Engineer: The binder covers a mostly helical surface, with nonpolar and polar side chains, on an HPr domain-containing protein from Cytobacillus.

The target sequence is: MNRKIISSSLKFEKSLNIKKMIAIYQTAYKYDGTIYFLYQHNVVIPSHLSKLVTFLMMVRPKDELKVIVEGTEPEEILIQIKTLCTNDVHFTAEPKSLLLNRSVHV

The starting minibinder is: MKEEEEISEESFLTFLSEFLGELAQNMVALAGKGSKKLYKRFKKKEKKLKKEILKDPELRKYFKKKFKEFLQ

In silico complex, binder last:
């Protein structure tokens, strides 16, 4: 069985900036599976940048948001998303370089 | 001076305005008809987000490319 469903909580110490929001979108868009973001009874699937940005703008600092992942290697995508939320993001106009953490096991 | 594959600055600013309007419409859809305070607070965050996009060359390139894809 290669497809799993897992969940984790994310907590932002500060409001996310647009670069982090775009990085999260690109990470989720490239994932071969489904990602759900849940906050205060609202759910979004990041199929559209504007909807994800709106959702993330509504999350207050220090509140928790839940991420549910269904797909292959869901633990790895969760680590990538957590890293984007906690670290400065190296942003590029082309998304190919954002997800190269696969060479190092986290 | 002209970028053959880039949209004009005027078109970029128009589409960016539409994207930001979409964010506000999405907020109303998610939160329902909330208070005017919630909407005004969201619009302030939108202004900061717009400034952030306009100040950063990489963000401008990203959104120009994204908007161009909409035009086909």
């Amino acid at each position: 069985m290669n497809r799993k469903i897992i969940s984790s909580s994310l907590k932002f110490e500060k409001s996310l900036n647009i670069k982090k929001m775009i990085a999260i979108y690109q990470t989720a868009y490239k994932y071969d599976g489904t990602i759900y973001f849940l906050y205060q009874h609202n759910v979004v699937i990041p199929s559209h940048l504007s909807k994800l940005v709106t959702f993330l703008m509504m999350v207050r600092p220090k509140d928790e948001l839940k991420v549910i992942v269904e797909g292959t290697e869901p633990e790895e995508i969760l680590i990538q998303i957590k890293t984007l939320c906690t670290n400065d993001v190296h942003f590029t106009a082309e998304p190919k370089s954002l997800l190269l953490n696969r060479s190092v096991h986290v | 001076m002209k970028e053959e594959e880039e949209i004009s600055e005027e078109s970029f600013l128009t589409f960016l305005s539409e994207f930001l309007g979409e964010l506000a419409q999405n907020m109303v859809a998610l939160a329902g008809k909330g208070s005017k305070k919630l909407y005004k607070r969201f619009k302030k965050k939108e202004k900061k987000l717009k400034k952030e996009i306009l100040k950063d060359p990489e963000l401008r390139k990203y959104f120009k490319k994204k908007f161009k894809e909409f035009l086909q």

Analyst: Every structure and binding effect we discuss is computed, not measured.

Engineer: The first step is F19W+K65R. Binder F19, in helix 1, rests on target L49 and S50, while K65, in helix 3, forms a salt bridge with target E94. Claim: the variant and the start bind about equally. True or false?

Analyst: True, as predicted, so the start remains the running best. W19 keeps those contacts and adds target V53, while R65 trades the bridge for a hydrogen bond to target A93's backbone. There seems to be room for the larger ring.

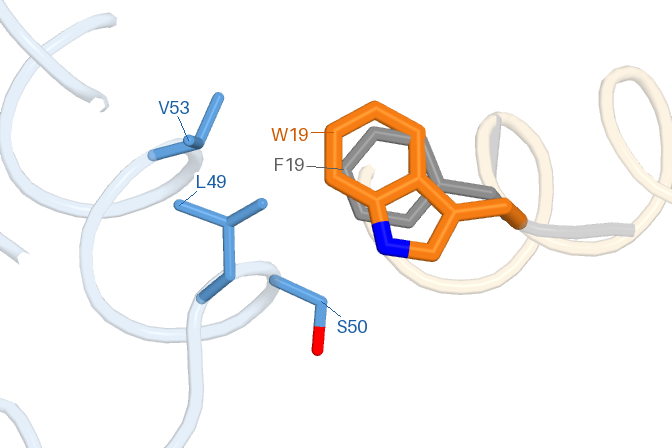
F19W is shown with the old side chain gray, the new one orange, and target L49, S50 and V53 blue. Only one of the repeated predictions is pictured each time, with dashes for its possible hydrogen bonds; the text counts only contacts that most of the models share.

Engineer: K65M alone removes the charge that pairs with target E94. True or false: this variant binds less tightly than the running best.

Analyst: False; predicted binding is roughly equal, and the edit is not kept. M65 lies against target A93, and the salt bridge appears dispensable.

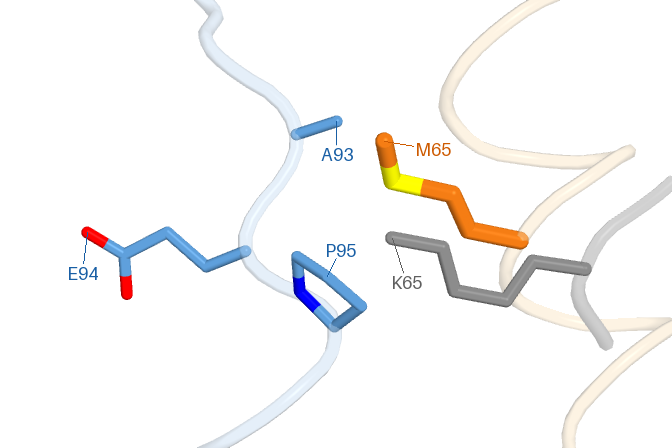
K65M is shown with target A93, E94 and P95.

Engineer: Binder A31, in helix 1, grazes target M58, and K66, in helix 3, leans on target L49. Does A31I+K66L leave binding unchanged?

Analyst: Yes, about unchanged in the prediction, so neither is kept. I31 finds no lasting contact and L66 only brushes target L49, suggesting that little of the added nonpolar surface is buried.

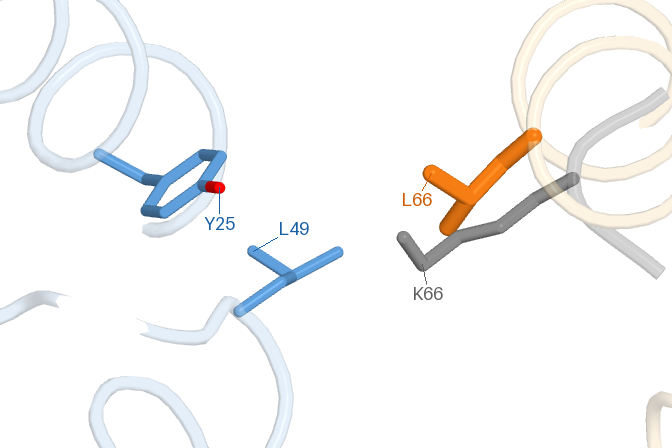
K66L is shown with target Y25 and L49.

Engineer: F42H changes a helix 2 ring lying across target T54, M57 and M58. Claim: this variant and the running best bind about equally.

Analyst: False; it is predicted to bind worse. H42 keeps only target M57. A smaller, more polar ring probably covers this methionine-rich patch less well.

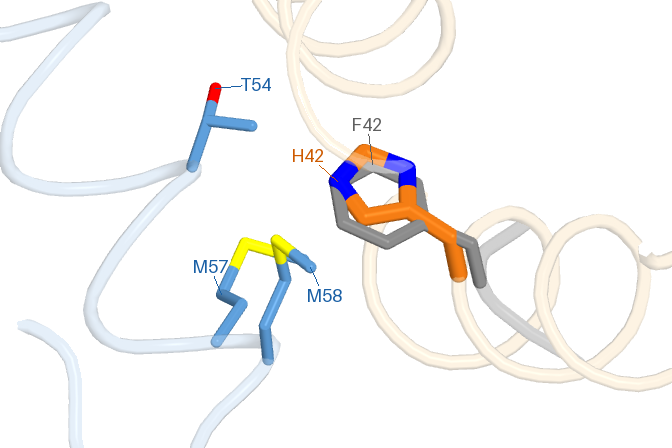
F42H is shown with target T54, M57 and M58.

Engineer: L59Y replaces a helix 3 leucine nestled against target I18, K19 and F91. True or false: the variant binds less tightly.

Analyst: True, far less tightly in the prediction. Y59 loses target F91, and the salt bridge from binder D56 to target K19 goes, as do contacts from binder L23 and F42 to target T54. Tyrosine may be too bulky here, disturbing the wider fit.

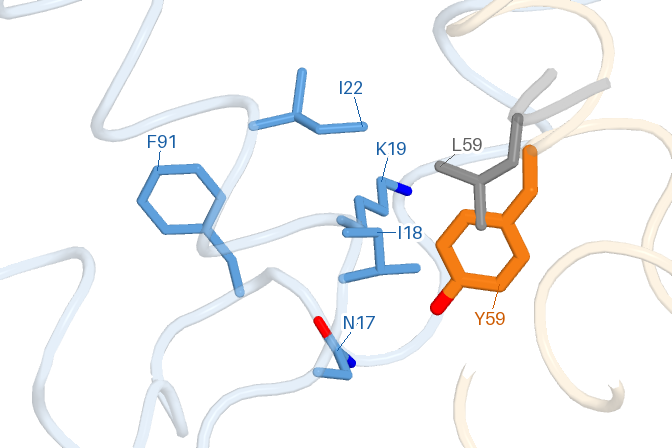
L59Y is shown with target I18, K19, I22 and F91.

Engineer: Binder M27, in helix 1, touches target M58, and E52, in helix 2, touches target I18. Does M27Q+E52H leave binding unchanged?

Analyst: No, predicted binding drops sharply. The variant cannot be placed reliably on the target, so contacts offer no explanation, and neither edit can be singled out.

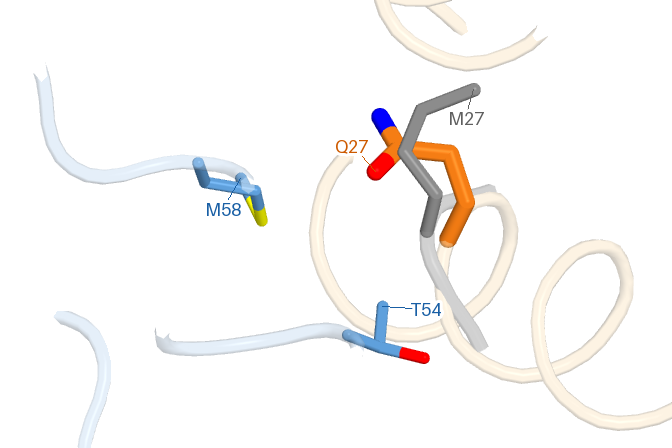
M27Q is shown with target T54 and M58.

Engineer: F19M+L49M changes the ring on target L49 and S50, plus the binder's own L49, which meets target I18 and M57 from helix 2. Claim: binding stays about equal.

Analyst: False; modelled binding is far worse. M19 has no stable contact, and binder E22 and N26 each lose an interaction with target S50, although binder M49 adds target V53. Losing the ring may loosen helix 1, but either edit could be responsible.

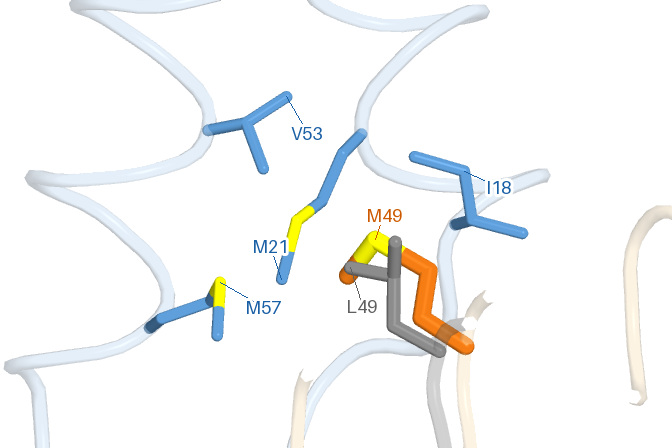
L49M is shown with target I18, M21, V53 and M57.

Engineer: Y62F removes the hydroxyl from a helix 3 ring touching target I22, L49 and F91. True or false: the variant binds less tightly.

Analyst: True, according to the prediction. F62 keeps target I22 and L49 but exchanges F91 for Y25 and Q26. The hydroxyl may help orient the ring, though no hydrogen bond to the target accounts for that.

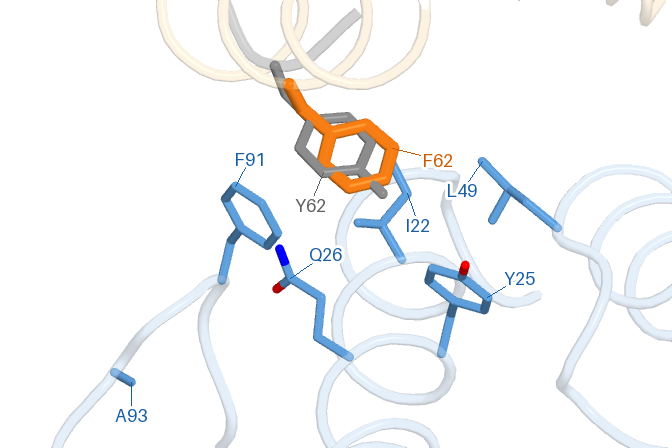
Y62F is shown with target I22, Y25, Q26, L49 and F91.

Engineer: Binder E58, in helix 3, lies against target F91 and hydrogen-bonds to target A93's backbone. Does E58S leave binding unchanged?

Analyst: Yes, predicted binding is much the same, and the start is still the running best. S58 merely skims target K19, so the glutamate's contacts seem to contribute little.

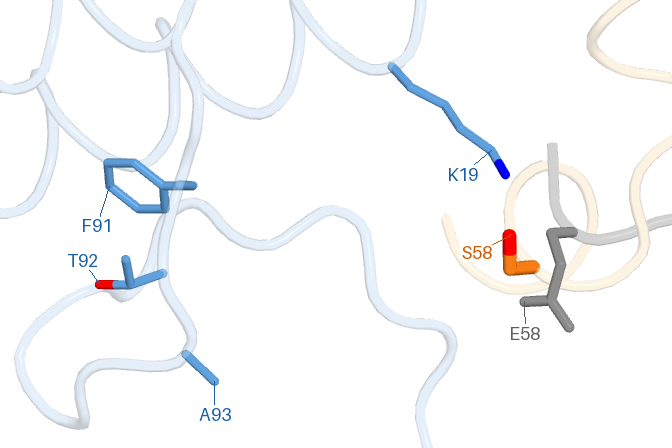
E58S is shown with target K19, F91, T92 and A93.

Engineer: N26Q lengthens a helix 1 residue that touches target K51 and hydrogen-bonds to target S50, T54 and the S50 backbone. Claim: the variant and the running best bind about equally.

Analyst: False; it is expected to bind far worse. Q26 still bonds to target S50 and T54, but its backbone partner becomes K51. The chemistry is alike, so the site probably needs asparagine's shorter reach.

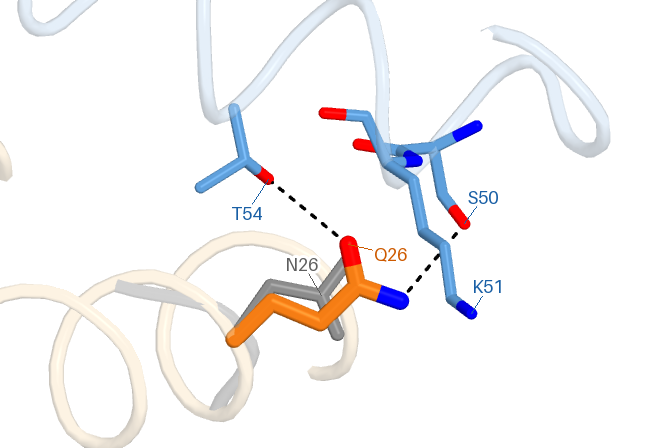
N26Q is shown with target S50, K51 and T54.

Engineer: E46I replaces a helix 2 glutamate that hardly reaches target M57. True or false: the variant binds less tightly.

Analyst: False; it is predicted to bind more tightly and becomes the running best. I46 also only grazes target M57. Elsewhere, binder K61 gains a salt bridge with target E94, and binder L49 leaves target M57. These contacts do not clearly explain the gain, though removing a charge beside a nonpolar patch might help.

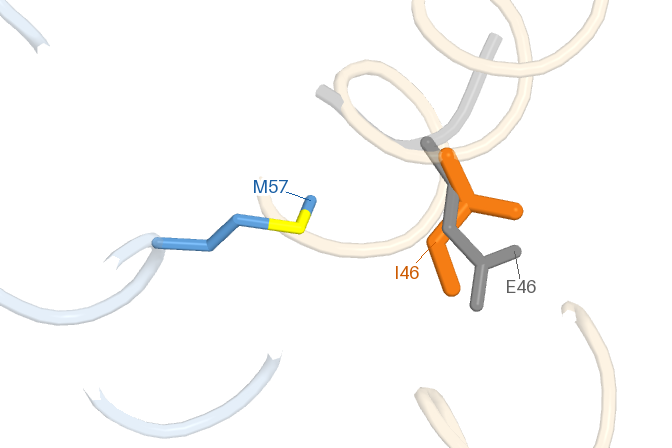
E46I is shown with target M57.

Engineer: With E46I in place, binder F42 still covers target T54, M57 and M58. Does F42H leave binding unchanged here?

Analyst: No, computed binding goes down. H42 holds target T54 and M57 but loses M58, and binder K45 loses its bond to target M57's backbone. Histidine misses target M58 in both backgrounds, suggesting that phenylalanine's coverage matters.

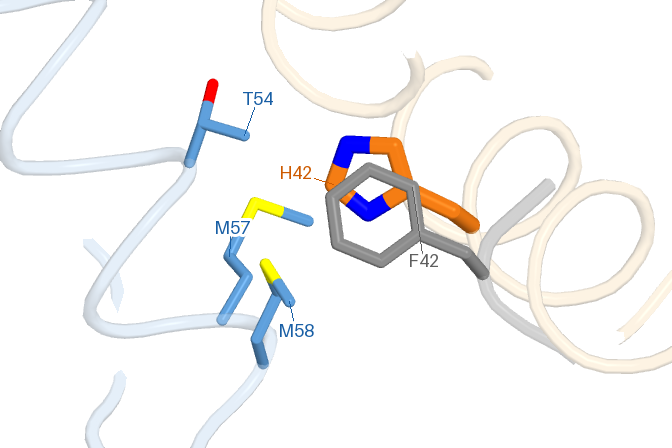
F42H is shown with target T54, M57 and M58.

Engineer: Next is L30M+F63M. Binder L30, in helix 1, touches target N42 and M58, while F63, in helix 3, touches target I22 and L49. Claim: binding stays about equal.

Analyst: False; predicted binding is better, and both edits join E46I in the running best. The binder shifts. M30 adds target K51, T54 and F55, plus a backbone hydrogen bond with target N42, while M63 sits on target I18 and I22. Flexible methionines may allow a closer fit, but their contributions cannot be separated.

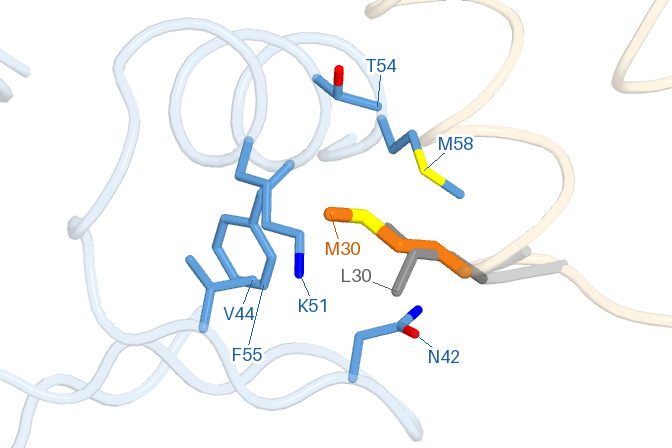
L30M is shown with target N42, K51, T54, F55 and M58.

Engineer: Binder F19 now covers target L49, S50 and V53, and N26 still bonds to target S50 and T54. True or false: F19H+N26Q binds less tightly than the running best.

Analyst: True, far less tightly in the prediction, with no dependable placement from which to read contacts. N26Q alone is already costly in the starting design, so the effect of F19H is unclear.

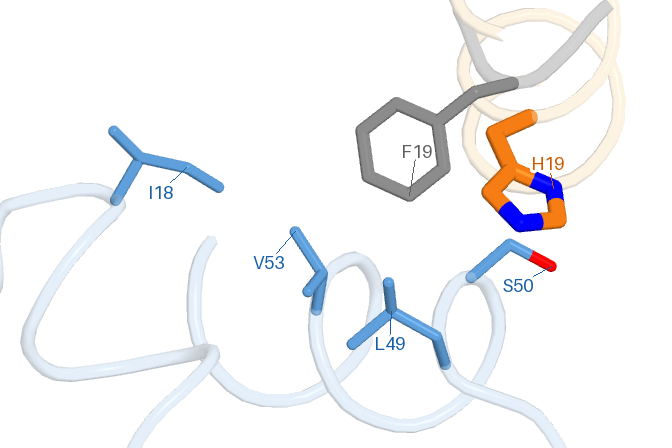
F19H, overlaid on the earlier design's pose, is shown with target I18, L49, S50 and V53.

Engineer: Binder K65 now has no persistent contact with the target. Does K65M leave binding unchanged?

Analyst: Yes, essentially unchanged as modelled, so it is not kept. M65 also finds no partner, which likely explains the tolerance, although binder M30 loses its backbone bond with target N42.

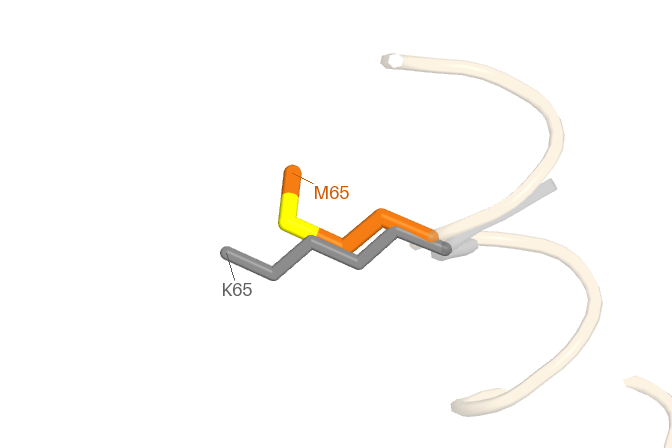
K65M is shown with no target residue near enough to draw.

Engineer: K66N shortens a binder lysine that now lies on target I22 and hydrogen-bonds to target Q26. Claim: the variant and the running best bind about equally.

Analyst: False; it is predicted to bind worse. N66 meets target P95 instead, and the binder shifts, its L59 and M63 leaving target I18 as contacts with target F91 return. Lysine's length may help hold helix 3 in the running best's pose.

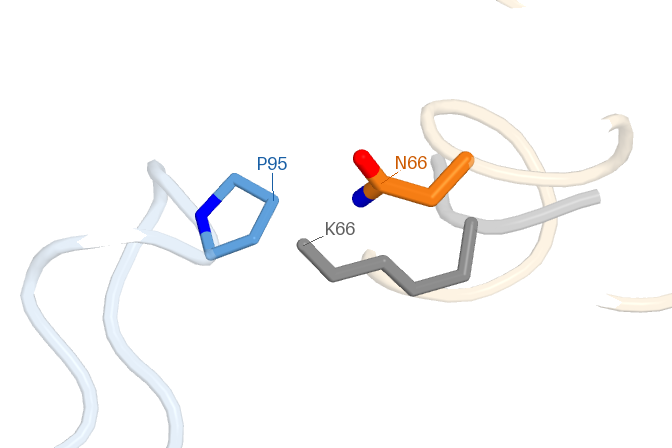
K66N is shown with target P95, the old binder overlaid on the new pose.

Engineer: Which design is best overall?

Analyst: The one carrying L30M+E46I+F63M. It is predicted to bind far better than the start, and its interface is modelled with confidence.

Its sequence is: MKEEEEISEESFLTFLSEFLGELAQNMVAMAGKGSKKLYKRFKKKIKKLKKEILKDPELRKYMKKKFKEFLQ

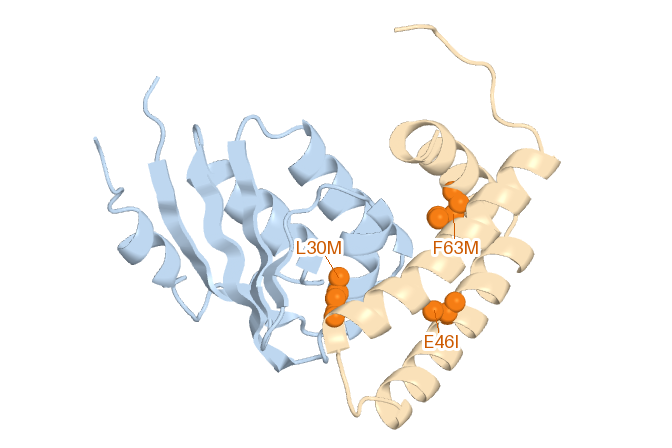
The final complex shows the target in pale blue and the binder in pale orange, with side chains that differ from the start as orange spheres.

Engineer: What does this target want from a binder?

Analyst: The predictions favor a short amide, binder N26, bonding to target S50 and T54 amid nonpolar packing. Around it, they favor a large aromatic ring at binder 19, by target L49 and V53, and phenylalanine at 42, over target M57 and M58. Isoleucine is preferred to glutamate at binder 46, and methionines at 30 and 63 are favored as a pair. Along target I18, K19, I22 and Q26, the preference is for binder L59, Y62 and, in the final pose, the long K66.

They argue against lengthening binder 26, putting histidine at 42 or tyrosine at 59, removing the hydroxyl at 62, or shortening 66 to asparagine. M27Q+E52H and F19M+L49M are also disfavored, while the charges at binder 58 and 65 appear optional.